# Fitting a minibinder to an Akkermansia NTF2 family protein

The starting design is a helical minibinder of 63 residues, whose second and third helices lie against a mostly helical patch of a nuclear transport factor 2 family protein from Akkermansia. All structures and outcomes here are model predictions, and experiments could show something different.

Target sequence: MKKIISIIFSCFICHVGYSENNLEYIIQLNEALYNALHEKDQRISGFFFPGKKEDTFHFTPVEKKLIVNALKKQVAMYMKKGKTDSFRTELTQAPSAVLYIGECQLYWYGQPGNKEGADMLIYQGILFKVNRIDKILSDKKNSKK

Starting binder: SKEERYEELRKGFDELIKSGLKNEAHKSFYEDLLDDFEKADDEEAESVENIIRKLRRYLRRRR

This is the structural model for those sequences.
């Protein structure tokens, strides 16, 4: 049984070693975040696994702002310090959800009753701490829409 | 001289705009980084400057 999911930023070290690739990913994410905030009528969306693509849900404008602003803070931290608040974990399971922000796909690995990884989104191997994402997604899953 | 470094980085941004940079998200990103450089202490300023130079190189390649 693999209970210890230690979020280790060894993947960050690898990404620092490929800094031009990581910069490309960050620039693409920043563009997606910028467009999400400047397109008032555009919503970001998500999908829970396992499921059907027709089960794609949309975040409310409030949820969009919370998620996008948290991600912008993490991007800014990465640009200033070369790292985020979070460490990559060695995950042995499939993601529980994916979020779509423009062309960017961000994965969520939260599990019921397990706090490790529940406050993070993972984009291209980079871990972004997004406080409240566990609550937002749990509410989405339980909501009838 | 941090002021001289800032002016060089700003000049690089102006040159990108003159050469055809129109993407508002990219312009905003560069401006945010310039602001971060100006507010940074010496250690952070070096890190931010390195990233601005990498962003400039990336934007030059992607017309």
């Amino acid at each position: 049984m693999k209970k210890i999911i230690s979020i280790i930023f060894s993947c960050f070290i690898c990404h620092v070693g490929y800094s031009e690739n990581n910069l490309e990913y960050i620039i693409q994410l920043n563009e997606a975040l910028y467009n999400a905030l400047h397109e008032k009528d555009q919503r970001i969306s998500g999908f829970f696994f396992p499921g059907k693509k027709e089960d794609t849900f949309h975040f409310t404008p409030v949820e969009k702002k919370l998620i996008v602003n948290a991600l912008k803070k993490q991007v800014a931290m990465y640009m200033k310090k070369g790292k985020t608040d979070s460490f990559r974990t060695e995950l042995t399971q499939a993601p529980s959800a994916v979020l779509y922000i423009g062309e960017c796909q961000l994965y969520w690995y939260g599990q019921p009753g397990n706090k490790e990884g529940a406050d993070m989104l993972i984009y291209q191997g980079i871990l972004f701490k997004v406080n409240r994402i566990d609550k937002i997604l749990s509410d989405k899953k339980n909501s009838k829409k | 001289s941090k002021e001289e470094r800032y002016e060089e980085l700003r000049k690089g941004f102006d040159e990108l705009i003159k050469s055809g940079l129109k993407n508002e998200a990219h312009k905003s990103f560069y401006e945010d980084l310039l602001d971060d450089f100006e507010k940074a202490d010496d250690e952070e300023a070096e890190s931010v400057e390195n990233i601005i130079r990498k962003l400039r190189r990336y934007l030059r390649r992607r017309r």

The binder's Phe29, Leu33, Ile51 and Leu55 cover a hydrophobic surface around the target's Ile27, Val75 and Met79. The start of helix 2 meets the target's Glu31 and Tyr34, while the binder's Asp36 and Ser47 reach the target's Lys80. Each variant mutates the working design, the best binder so far, and is compared with it.

## Around the target's Met79, Lys80 and Tyr34

Provided tryptophan stands in place of both Asp36 and Ser47, the binder's hold is predicted to tighten. Position 36 trades its salt bridge to the target's Lys80 for packing against that residue and Met79. Trp47 rests on the target's Tyr18, and its backbone partner for hydrogen bonding is now Met79 rather than Lys80. The added burial may outweigh some packing lost elsewhere, and both mutations enter the working design.

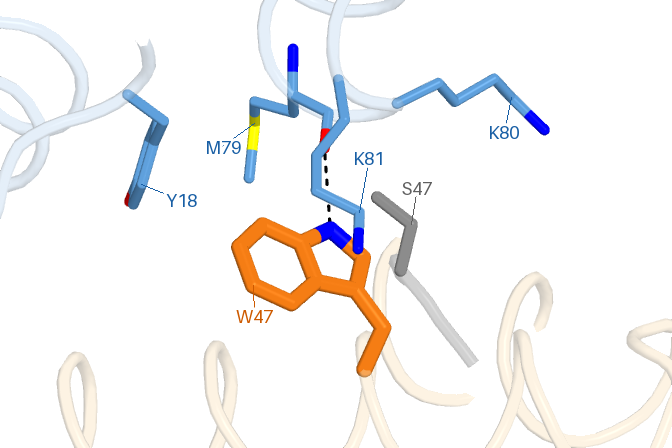
Tryptophan in place of Ser47 near the target's Tyr18, Met79, Lys80 and Lys81, with the old side chain gray, the new one orange and target residues blue. These views use one predicted model apiece and draw its polar contacts as dashes; the description keeps to bonds found in a majority of the models.

With phenylalanine in place of Glu24 and isoleucine in place of Ala25, predicted affinity stands far below that of the working design. Both original residues lie against the target's Tyr34, and Ala25 also touches its Glu31. The variant has no reliable placement, so neither mutation can be singled out.

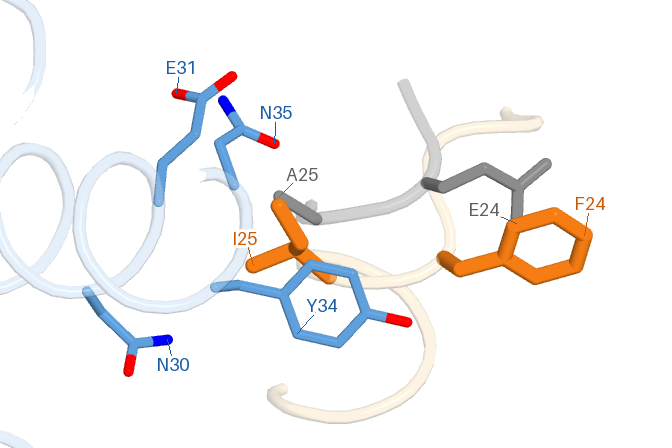
Isoleucine in place of Ala25 and phenylalanine in place of Glu24, with the target's Asn30, Glu31, Tyr34 and Asn35.

The variant with serine in place of Phe29 and phenylalanine in place of Trp47 shows sharply reduced binding in the model. Its position is uncertain, but serine could hardly replace a ring spanning the target's Ile27, Asn30 and Met79.

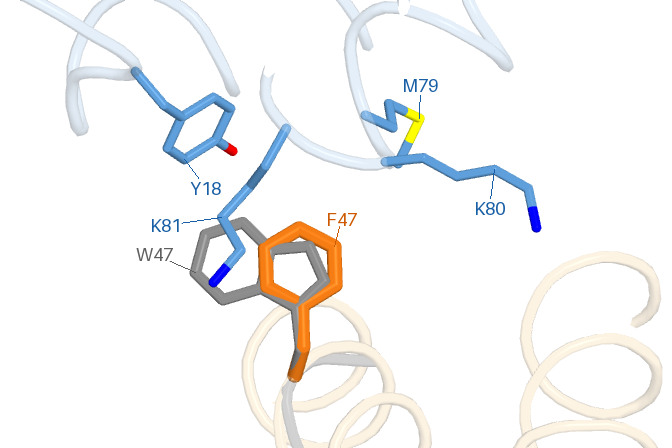
Phenylalanine in place of Trp47, overlaid on the earlier pose beside the target's Tyr18, Met79, Lys80 and Lys81.

With asparagine in place of Trp47 and tryptophan in place of Tyr58, the binder is expected to gain affinity. Asn47 leaves the target's Tyr18 and hydrogen bonds to its Lys80 backbone, a natural partner for a small amide. Trp58 covers the target's Glu24 and Ile27 with a broader ring than before. The binder's Leu33 also regains the target's Met79, though its Arg61 loses a salt bridge. The gain belongs to the pair, and both carry forward.

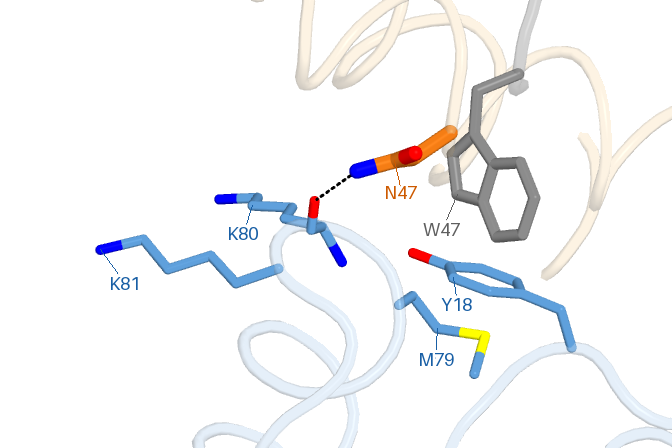
Asparagine in place of Trp47, with the target's Tyr18, Met79, Lys80 and Lys81.

## Along helices 2 and 3

Modelled with valine in place of Ala25 and isoleucine in place of Leu55, the design seems a far weaker binder. No convincing complex emerges. Both new side chains branch close to the backbone, which may suit these helical sites poorly, one facing the target's Tyr34 and the other its Ile27.

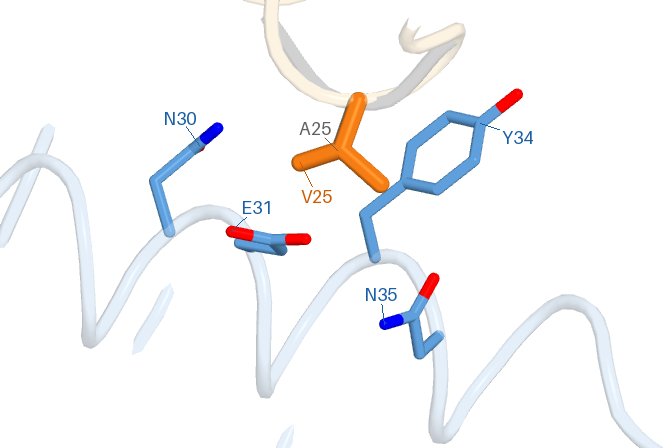
Valine in place of Ala25, overlaid on the earlier pose beside the target's Asn30, Glu31, Tyr34 and Asn35.

The prediction for tyrosine in place of Leu33 and serine in place of Glu44 is a large loss. Tyr33 still meets the target's Met79, but Ser44 gives up glutamate's contact with Lys80, and the binder's Asn47 loses its hydrogen bond there. A looser grip on this edge may be the cause.

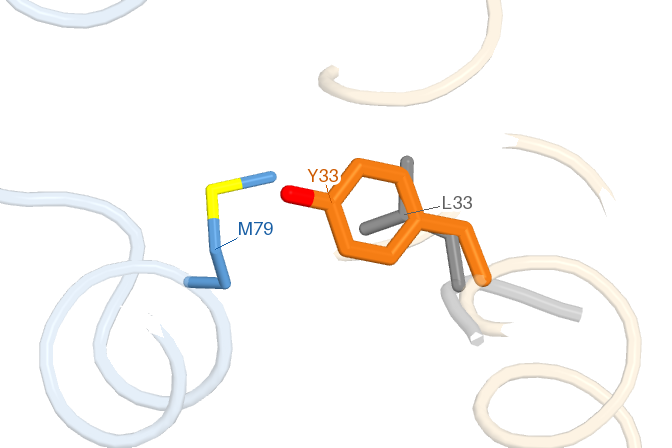
Tyrosine in place of Leu33, with the target's Met79.

With phenylalanine in place of His26 and arginine in place of Lys54, the predicted hold loosens greatly. The binder cannot be placed with confidence. Lys54 only grazes the target, whereas His26 hydrogen bonds to the target's Glu31, which a phenyl ring cannot do.

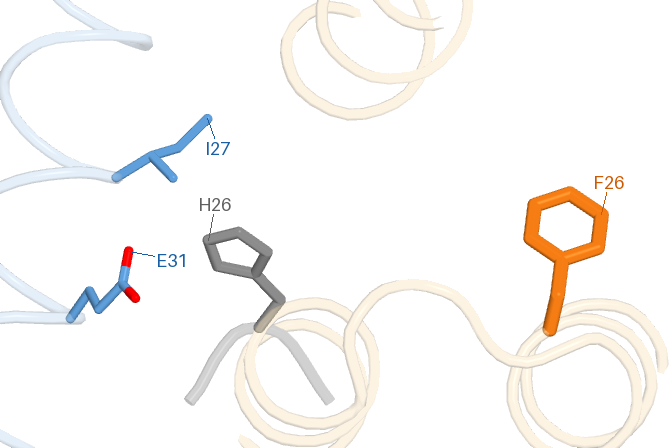
Phenylalanine in place of His26, overlaid on the earlier pose beside the target's Ile27 and Glu31.

Computed affinity with tyrosine in place of Ala25 and threonine in place of Lys54 falls below the working design's. Tyr25 adds hydrogen bonds to the target's Asn30 and Glu31 backbone, and Thr54 settles against its Leu23, Glu24 and Ile27. However, the binder's Asn23 loses the target's Glu31, and its Glu24 and Ser28 leave Tyr34. The big ring may gain contacts at its neighbours' expense.

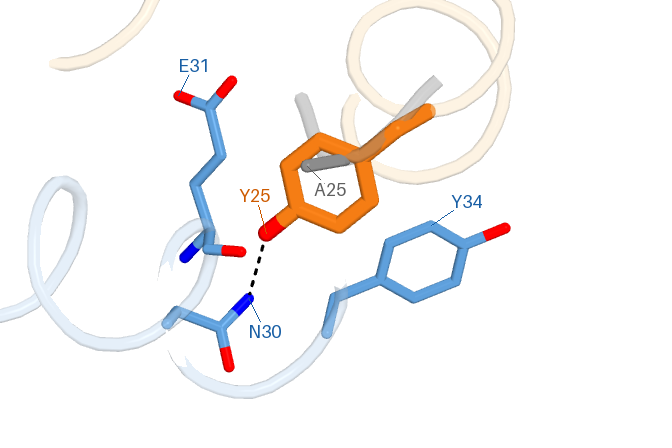
Tyrosine in place of Ala25, with the target's Asn30, Glu31 and Tyr34.

Isoleucine in place of Asn47, together with leucine in place of Lys54, reduces modelled binding. Leu54 gains packing on the target's Leu23, but Ile47 only brushes the surface and has no polar group for the Lys80 backbone. The binder's Leu33 and Trp36 also lose contacts.

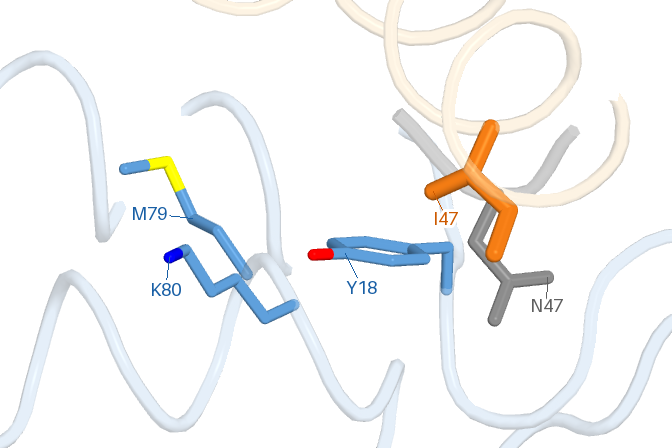
Isoleucine in place of Asn47, with the target's Tyr18, Met79 and Lys80.

With phenylalanine in place of Leu33 and lysine in place of Leu55, the design is expected to lose much of its affinity. The leucines cover the target's Met79 and Ile27, respectively. Extra bulk or a buried charge could upset that fit, though the model offers no dependable complex to inspect.

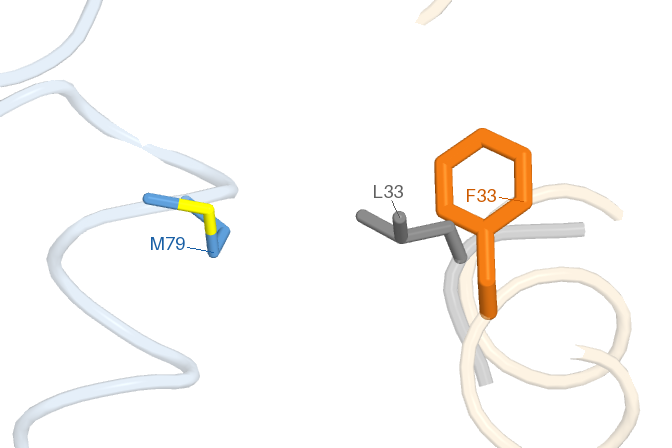
Phenylalanine in place of Leu33, overlaid on the earlier pose beside the target's Met79.

The variant with valine in place of Ala25 and alanine in place of Val48 looks far weaker in the model. Again its placement is unresolved. Valine may fit awkwardly against the target's Glu31 and Tyr34, while alanine offers less surface to its Lys80.

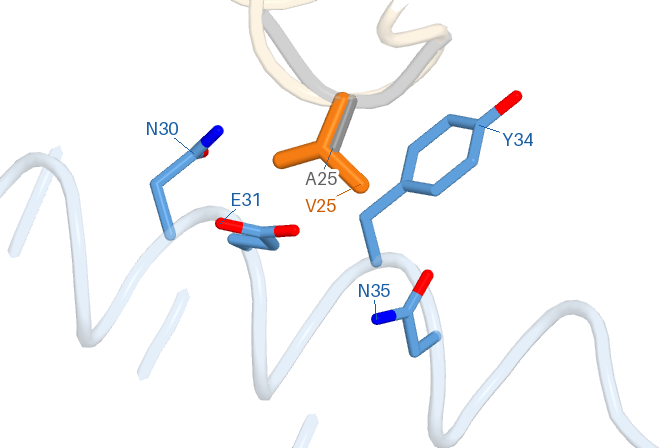
Valine in place of Ala25, superimposed on the earlier pose near the target's Asn30, Glu31, Tyr34 and Asn35.

## The Lys80 edge and the hydrophobic centre

The predicted result of aspartate in place of Trp36 is a gain. Where tryptophan touches the target's Ala76, Met79 and Lys80, aspartate meets only Lys80, yet the binder's Phe29 recovers the target's Val75. A smaller side chain may let the centre seat better, and an acid suits the nearby lysine. This return to the starting residue joins the working design.

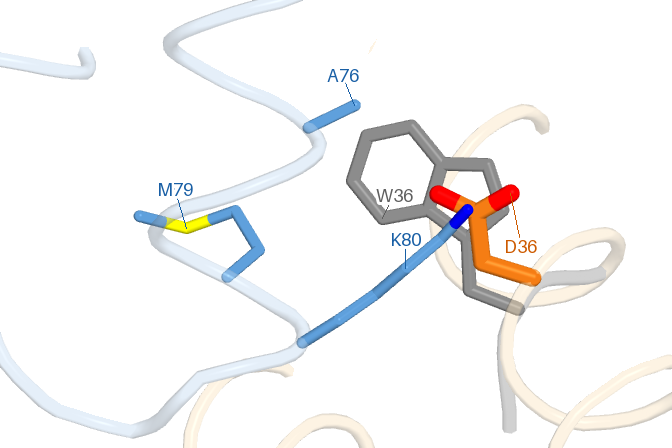
Aspartate in place of Trp36, with the target's Ala76, Met79 and Lys80.

Given isoleucine in place of Asn47 and glutamine in place of Lys54, the hold is predicted to slacken greatly. Gln54 keeps lysine's contact with the target's Leu23. Asn47 by now hydrogen bonds to the backbone of the target's Lys80 and Lys81, and isoleucine forfeits both bonds. Central packing on the target's Val75 and Met79 also thins.

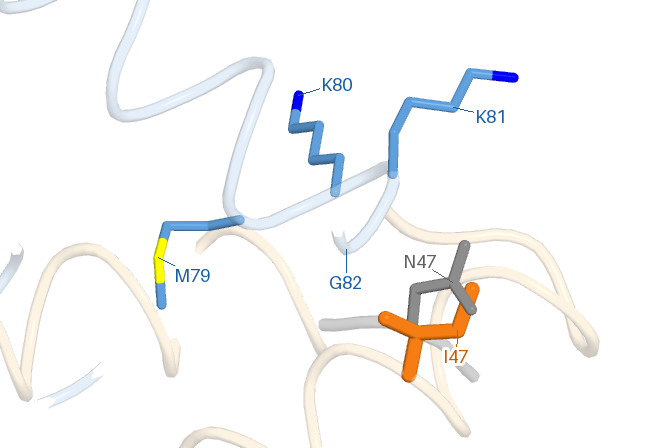
Isoleucine in place of Asn47, with the target's Met79, Lys80, Lys81 and Gly82.

Serine in place of Phe29, this time alone, puts predicted affinity far below the working design's. Packing across the target's Ile27, Asn30, Val75 and Met79 gives way to a hydrogen bond with Asn30, apparently poor compensation for an uncovered hydrophobic surface.

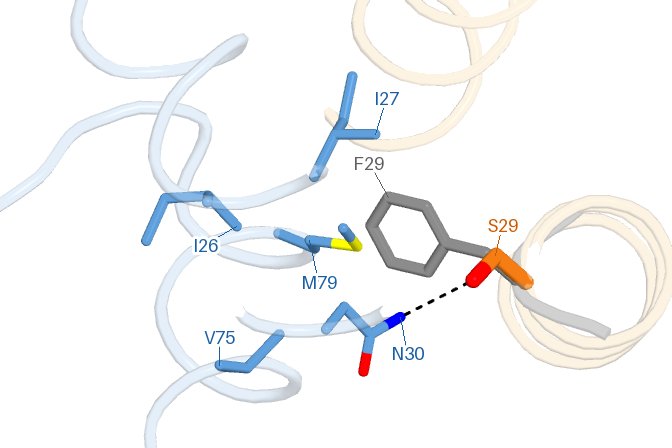
Serine in place of Phe29, with the target's Ile26, Ile27, Asn30, Val75 and Met79.

## Helix 3 and the rim

The variant with glutamate in place of Arg61 shows essentially unchanged binding in the model. Neither side chain holds a lasting contact with the target. The binder's Arg57 loses its salt bridge to the target's Glu20, at no evident cost.

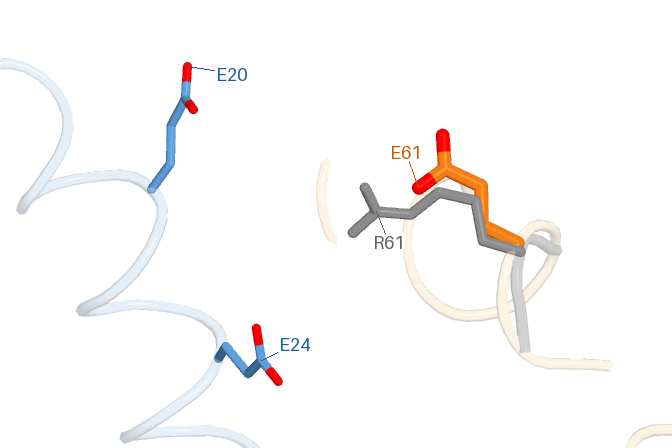
Glutamate in place of Arg61, with the target's Glu20 and Glu24.

With valine in place of Ile51 and lysine in place of Arg61, the design is expected to keep about the same affinity. The shorter valine still reaches the target's Met79, and position 61 remains unengaged. Neither mutation is kept.

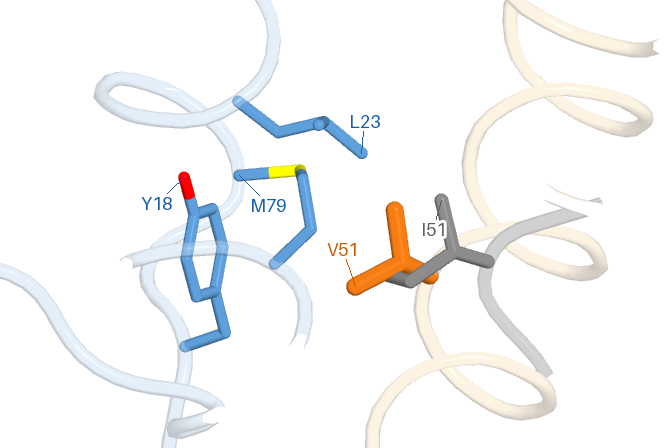
Valine in place of Ile51, with the target's Tyr18, Leu23 and Met79.

Modelled with glutamate in place of Ser28 and valine in place of Arg57, the binder seems no different in strength. Glu28 stays on the target's Tyr34 and adds a salt bridge to its Lys72, while Val57 drops the one to its Glu20. These may cancel, or both may matter little. The working design stands.

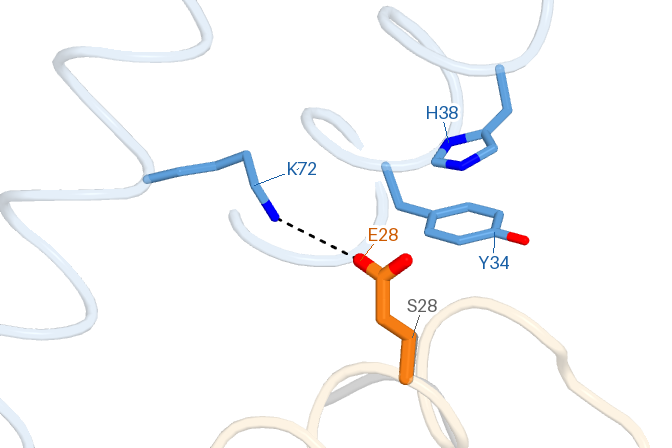
Glutamate in place of Ser28, with the target's Tyr34, His38 and Lys72.

For threonine in place of Ser28 and isoleucine in place of Asn47, the prediction is a large loss. Thr28 preserves the contact with the target's Tyr34, but Ile47 merely skims the target where asparagine makes backbone hydrogen bonds. That loss is the likelier cause, although isoleucine is never tested alone.

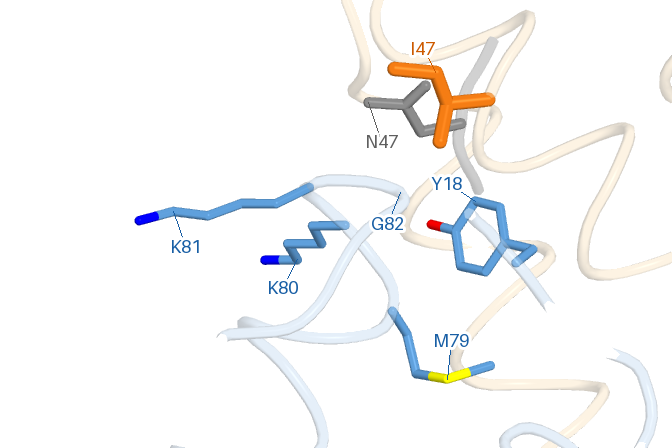
Isoleucine in place of Asn47, with the target's Tyr18, Met79, Lys80, Lys81 and Gly82.

## What the target wants

The best design overall has asparagine in place of Ser47 and tryptophan in place of Tyr58, with Asp36 restored. It is predicted to bind far better than the start, through a confidently modelled interface.

Final binder: SKEERYEELRKGFDELIKSGLKNEAHKSFYEDLLDDFEKADDEEAENVENIIRKLRRWLRRRR

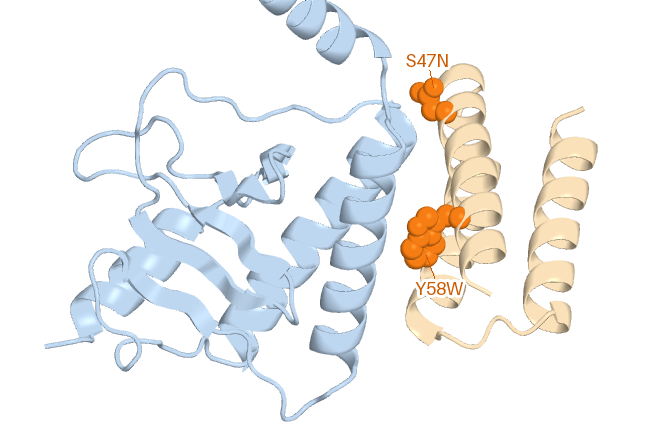
The final complex, with the target pale blue, the binder pale orange and side chains that differ from the start as orange spheres.

The predictions favor a hydrophobic centre, with the binder's Phe29 as the clearest requirement, supported by Leu33, Leu55 and isoleucine or valine at 51. Beside it, they favor a broad aromatic at 58 over the target's Glu24 and Ile27. At the target's Lys80, the preferred arrangement is aspartate rather than tryptophan at binder position 36, with Glu44 and Val48 retained and Asn47 bonding to the target backbone. Near the target's Glu31 and Tyr34, it is a small Ala25 beside a hydrogen-bonding His26.

Binder positions 57 and 61 appear tolerant. The predictions argue against shrinking Phe29 to serine and, on the less certain evidence of paired mutations, against isoleucine at 47, anything larger than alanine at 25, and replacing the central leucines.